The target is 30S ribosomal protein S8.

Target sequence: MRHDLVADMFCGIKNAEMIGKKDCLTPSSKVIESVLDIMKKQNYIGDFTKIKDGKGDKIKVNLIGNINDCNIIKPRFAVKKNEFFTWEKKYLPANNVGILILTTSKGIMDQKEAKVKDTGGRLIGFVY

Starting binder sequence: DKEKIRKMLIILKESKQEEAREIYREIDEARERGDEKRAEELIALRRQRLEEFVIIARILDSMLQ

This is the structural model for those sequences.
Amino acid sequence: MRHDLVADMFCGIKNAEMIGKKDCLTPSSKVIESVLDIMKKQNYIGDFTKIKDGKGDKIKVNLIGNINDCNIIKPRFAVKKNEFFTWEKKYLPANNVGILILTTSKGIMDQKEAKVKDTGGRLIGFVY
Amino acid sequence: DKEKIRKMLIILKESKQEEAREIYREIDEARERGDEKRAEELIALRRQRLEEFVIIARILDSMLQ
Repeated sequence: MRHDLVADMFCGIKNAEMIGKKDCLTPSSKVIESVLDIMKKQNYIGDFTKIKDGKGDKIKVNLIGNINDCNIIKPRFAVKKNEFFTWEKKYLPANNVGILILTTSKGIMDQKEAKVKDTGGRLIGFVY
Repeated sequence: DKEKIRKMLIILKESKQEEAREIYREIDEARERGDEKRAEELIALRRQRLEEFVIIARILDSMLQ
């Protein structure tokens, strides 16, 4: 049973990107919207729009071919503010390639912003 | 020398990423004209370029050790 909507979002985007689709549909939630906003700001996806269908909202995500891979990270490992390099090395293919997305006390952000804000958090996923 | 090789690998890595983005656009164009066979070929080619990008990125990291 699928209870992790964020995992569904990453899986849907990864699969659609792998086969060259123009767009895909993801579940809608506050967390998903925040993650998509980060991915758009970092130029991994195009625009996304919420679609109301009366059953449960969905989000249409425009794909632009900038994703090599993305996935959920389970469990949501705690990351101290001085540990980002270790986790970047584990999930990203090389230095300065890709982003880690995490939840922090200051909101959902990528590891670049978390470093600037001098905060740790819990990992959600990666994109590169 | 090692520094010249490193610079060449950086250029090649960036080329693979750019090629993958170009192929992505070609997939859409092939589908719009109904050329599904070409679209499948392009999907496979893009995957190969992405794999090459990752391999080169990892080689570059190992040279900085």

All structures and outcomes here come from computed predictions rather than from measurements.

The first step is L64Q. If the binder takes on this mutation, its engagement with the target will likely be preserved. Position 64 lies on the binder's second helix, where leucine and glutamine alike only graze target N95, so there seems to be little to gain or lose. The starting sequence remains the working design.

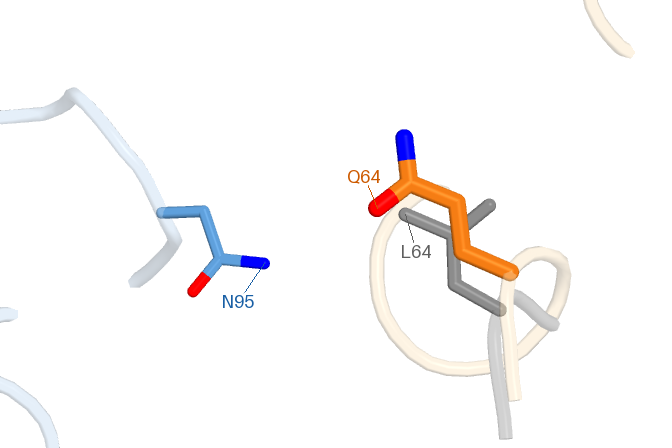
Binder mutation L64Q beside target N95, with the old side chain in gray, the new one in orange and the target in blue. Throughout, dashed lines are the polar contacts of just the one model drawn; the text goes by what most predictions agree on, which may be fewer bonds.

Next comes F53M, and predicted affinity decreases relative to the working design. On the second helix, binder F53 rests against target V97, whereas methionine only brushes target N68. New packing appears elsewhere, including binder V54 against target P93, but does not compensate. A flexible chain probably covers this spot less well than a flat, rigid ring, and F53 stays.

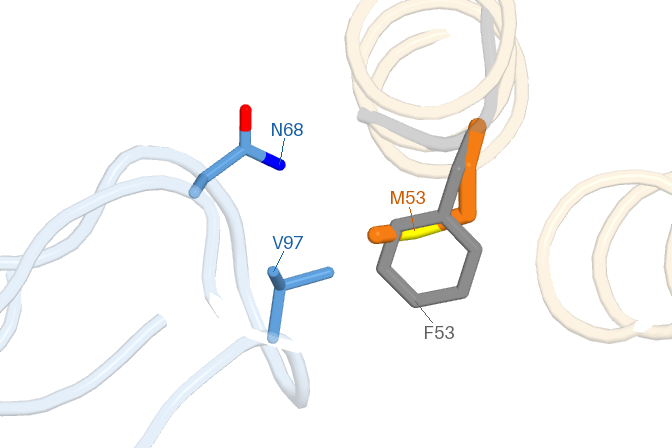
F53M with target N68 and V97, the old binder laid onto the new pose.

Affinity after I27L/D61E is predicted to stand below that of the working design. On the first helix, binder L27 lies against target G20 just as isoleucine does. On the second, binder E61 still meets target A94 but lacks the aspartate's hydrogen bond to the backbone of target N95. This step alone cannot assign the loss to either mutation, and neither is kept.

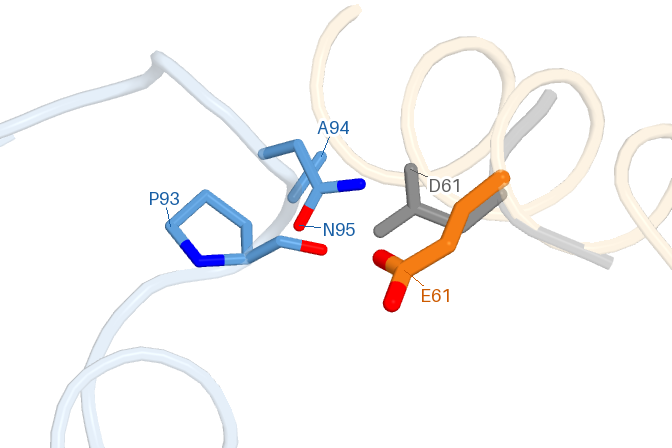
D61E with target P93, A94 and N95.

If the binder takes on L50Q, its engagement will likely be enhanced. Leucine at this second-helix position sits against target N68. Glutamine keeps that contact and adds a hydrogen bond to the backbone of target I67, which a hydrocarbon side chain cannot make and which plausibly explains the gain. Binder R46 gives up its own bond to that backbone and binder Y24 loses its packing with target E17, while binder V54 and R58 settle against target Y128 and P93, respectively. L50Q joins the working design.

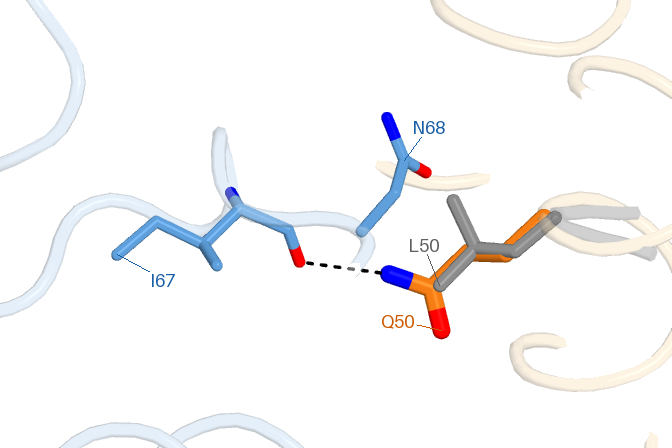
L50Q with target I67 and N68.

With Q17D on the binder, modelled affinity decreases. From the first helix, binder Q17 hydrogen-bonds to target N68, which aspartate hardly reaches. Aspartate is shorter, is charged and has no side-chain hydrogen to donate, and any of these could account for the lost bond. Q17 is retained.

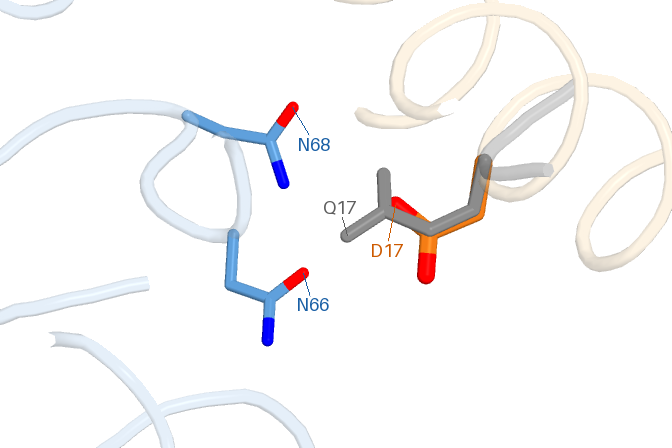
Q17D near target N66 and N68.

Predicted affinity after D28Q stands above that of the working design. Binder D28, on the first helix, lies against target K22 and forms a salt bridge with it. Glutamine keeps the packing but trades the charge pair for a hydrogen bond to the backbone of target G20, while binder I27 and R31 lose their contacts with that glycine. An amide reaching the loop's backbone appears to be worth more here than the salt bridge. D28Q is carried forward.

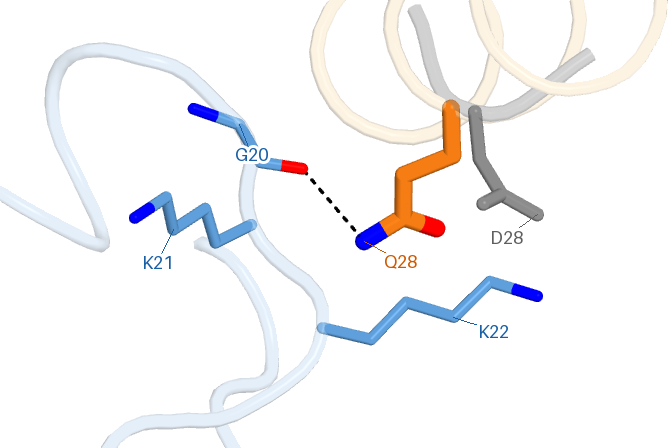
D28Q beside target G20, K21 and K22.

Given E32D, the binder will likely engage the target about as well as before. Either acid at this first-helix position forms a salt bridge with target K22, suggesting that the flexible lysine can accommodate a shorter partner. A hydrogen bond also appears between binder R21 and target N66, without a clear benefit. The working design keeps E32.

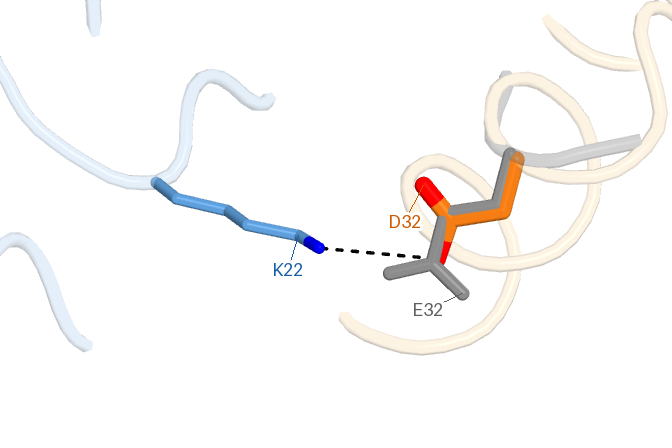
E32D with target K22.

The next step makes D61E alone, and computed affinity matches that of the working design. Again the binder keeps its contact with target A94 and loses the bond to the backbone of target N95, while binder R21 gains a bond to target N66. The backbone bond therefore looks dispensable. This points to I27L as the cause of the earlier paired loss, though the working design has changed since then. D61 stays.

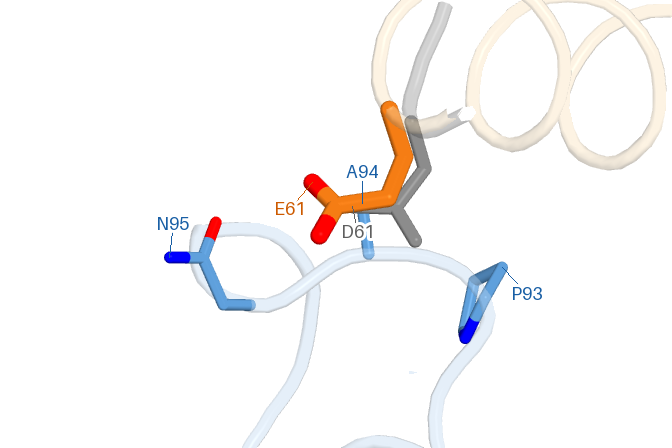
D61E beside target P93, A94 and N95.

Affinity after F53S is expected to fall below that of the working design. Binder F53 now presses against both target N68 and V97, whereas serine makes no lasting contact. Binder V54 and R58 also come away from target Y128 and P93. Together with the methionine result, this suggests that the site needs a broad hydrophobic side chain, and the phenylalanine is kept.

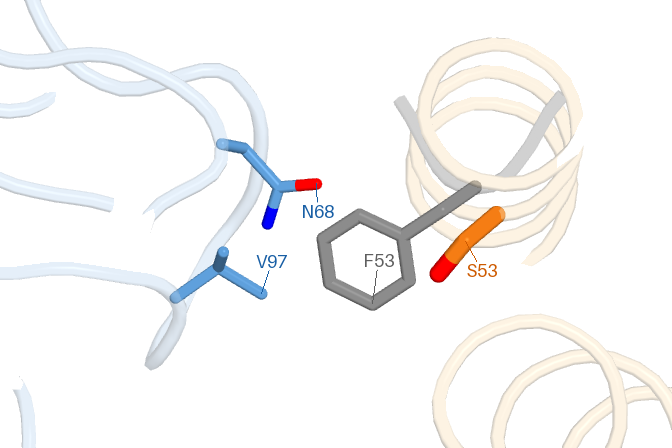
F53S with target N68 and V97.

If the binder takes on Q50N, its engagement will likely be impaired. In the working design, binder Q50 hydrogen-bonds to both target N68 and the backbone of target I67. Asparagine still touches N68 but makes neither bond. Binder R46 regains its bond to the I67 backbone, yet binder F53, V54 and R58 each lose packing. The two side chains carry the same amide and differ by one methylene, so reach is the probable issue. Q50 remains.

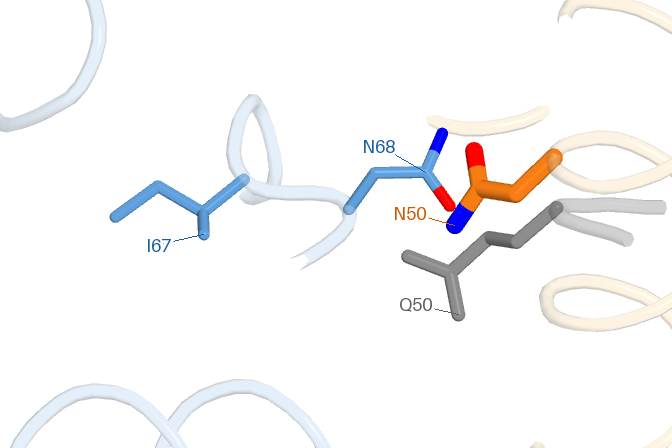
Q50N beside target I67 and N68.

With Y24F/R31Q on the binder, predicted affinity increases relative to the working design. Both mutations are on the first helix. Binder F24 covers the same patch as tyrosine, made of target E17, G20, L63, I64 and G65, but has no hydroxyl to bond to the backbone of target K21. Binder Q31 keeps arginine's hydrogen bond to the backbone of target I19 with a shorter, neutral side chain. The contacts do not explain the gain, and neither mutation can be credited alone. Both enter the working design.

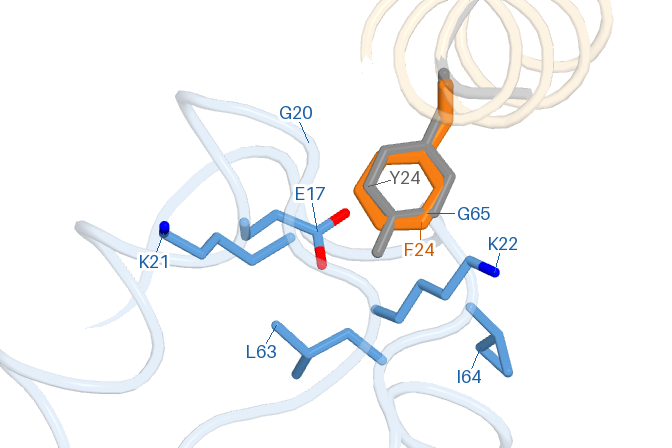
Y24F among target E17, G20, K21, K22, L63, I64 and G65.

Modelled affinity after F24A/E32D stands far below that of the working design. Alanine at binder position 24 only skims target G20 and G65, leaving most of the ring's patch uncovered, while binder D32 keeps the salt bridge to target K22. Binder Q50 loses its bond to target N68 and binder V54 leaves target Y128, and new bonds from binder Q17 do not make up the difference. Since E32D alone is neutral in an earlier step, removing the ring is the likely cause. Neither mutation is kept.

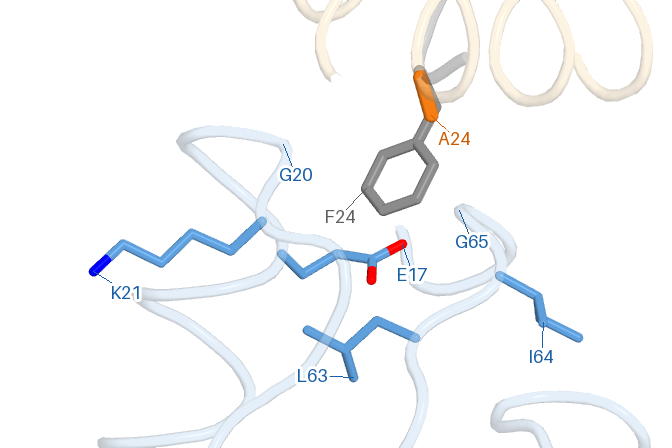
F24A among target E17, G20, K21, L63, I64 and G65.

If the binder takes on R46M/A57I, its engagement will likely be severely impaired. Both positions are on the second helix. Binder R46 forms a salt bridge with target E17 and hydrogen bonds to the backbones of target E17 and G65, while binder A57 lightly touches target P93, A94 and V97. The variant cannot be placed reliably on the target, so its contacts are unknown. Methionine cannot reproduce arginine's polar network, and isoleucine might crowd the target's loop, but the two effects cannot be separated. The pair is dropped.

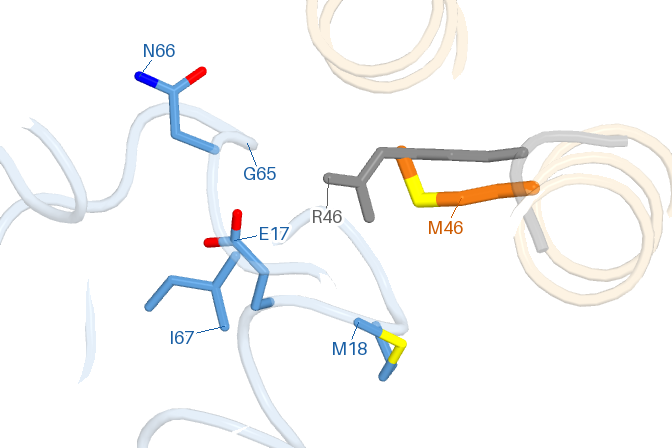
R46M near target E17, M18, G65, N66 and I67.

With R46Y/D61I on the binder, computed affinity decreases sharply. Again no reliable bound arrangement emerges. Tyrosine lacks the positive charge that pairs binder R46 with target E17, and isoleucine puts a branched hydrocarbon where binder D61 meets target A94. Loss of the arginine is common to this step and the previous one, making it the leading suspect, although it is not tested alone. The working design is unchanged.

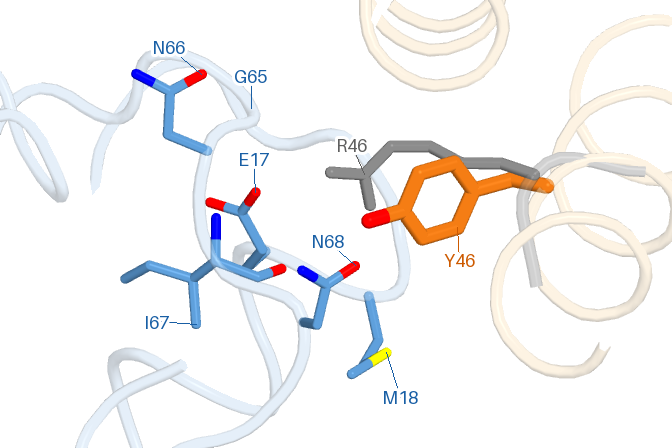
R46Y with target E17, M18 and G65 through N68, the variant laid onto the earlier design's pose.

Predicted affinity after A57V stands level with that of the working design. Valine turns the binder alanine's glancing contacts into firmer packing against target P93 and V97, and binder R47 gains a hydrogen bond to the backbone of target N68. However, binder F53 loses target V97 and binder V54 loses target Y128. The added bulk seems to redistribute contact without improving the fit, so A57 stays.

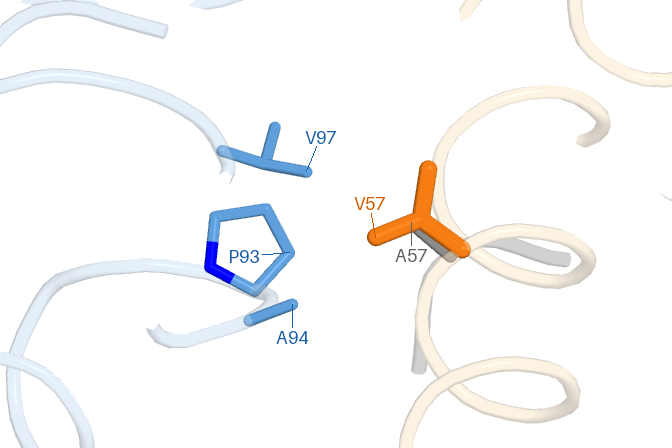
A57V with target P93, A94 and V97.

If the binder takes on F24L, its engagement will likely be greatly impaired. Of the patch covered by phenylalanine, leucine holds only target G20. Binder Q50 also loses its bond to target N68, though binder V54 gains contact with target P93. Hydrophobicity alone appears insufficient here. Glycines leave the backbone exposed, and a flat aromatic face probably spans such a surface better than a branched chain does. F24 is retained.

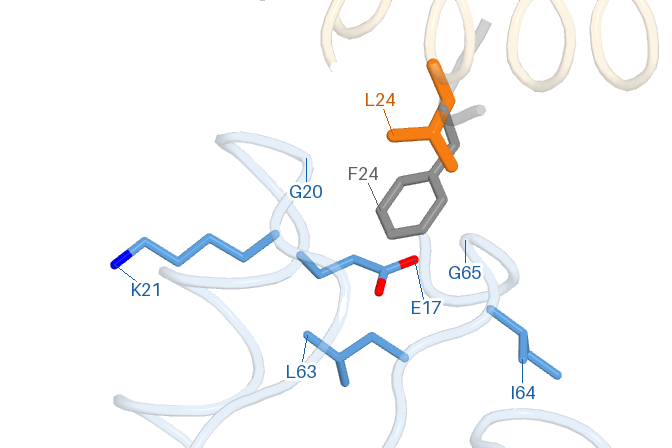
F24L among target E17, G20, K21, L63, I64 and G65.

The best design overall carries Y24F/D28Q/R31Q/L50Q. It is predicted to bind far better than the starting design, and its interface is modelled with confidence.

Final binder sequence: DKEKIRKMLIILKESKQEEAREIFREIQEAQERGDEKRAEELIALRRQRQEEFVIIARILDSMLQ

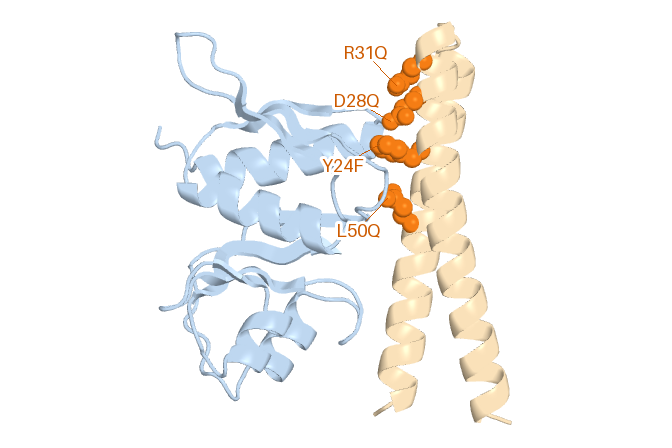
The final complex, with the target in pale blue, the binder in pale orange and the side chains that differ from the start as orange spheres.

On the binder's first helix, the predictions favor an aromatic ring at position 24, spread over target E17, G20, L63, I64 and G65. They favor glutamine over aspartate at binder position 28, where it bonds to the backbone of target G20. Binder Q31 bonds to the backbone of target I19, though its benefit is seen only together with F24. Either acid at binder position 32 pairs with target K22.

On the second helix, the predictions favor keeping arginine at binder position 46 for target E17 and the nearby backbone, an inference that rests on paired mutations. They also favor glutamine at binder position 50, long enough to bond to target I67 and N68, and phenylalanine at 53, against target N68 and V97. The binder tolerates A57V, D61E and L64Q without a predicted gain.

The binder changes to avoid are replacing the rings at 24 and 53 with small or aliphatic side chains, shortening the glutamines at 17, 28 and 50, and probably removing the arginine at 46. Overall, the modelled target favors aromatic faces on its packing surfaces and polar side chains long enough to reach its exposed backbone.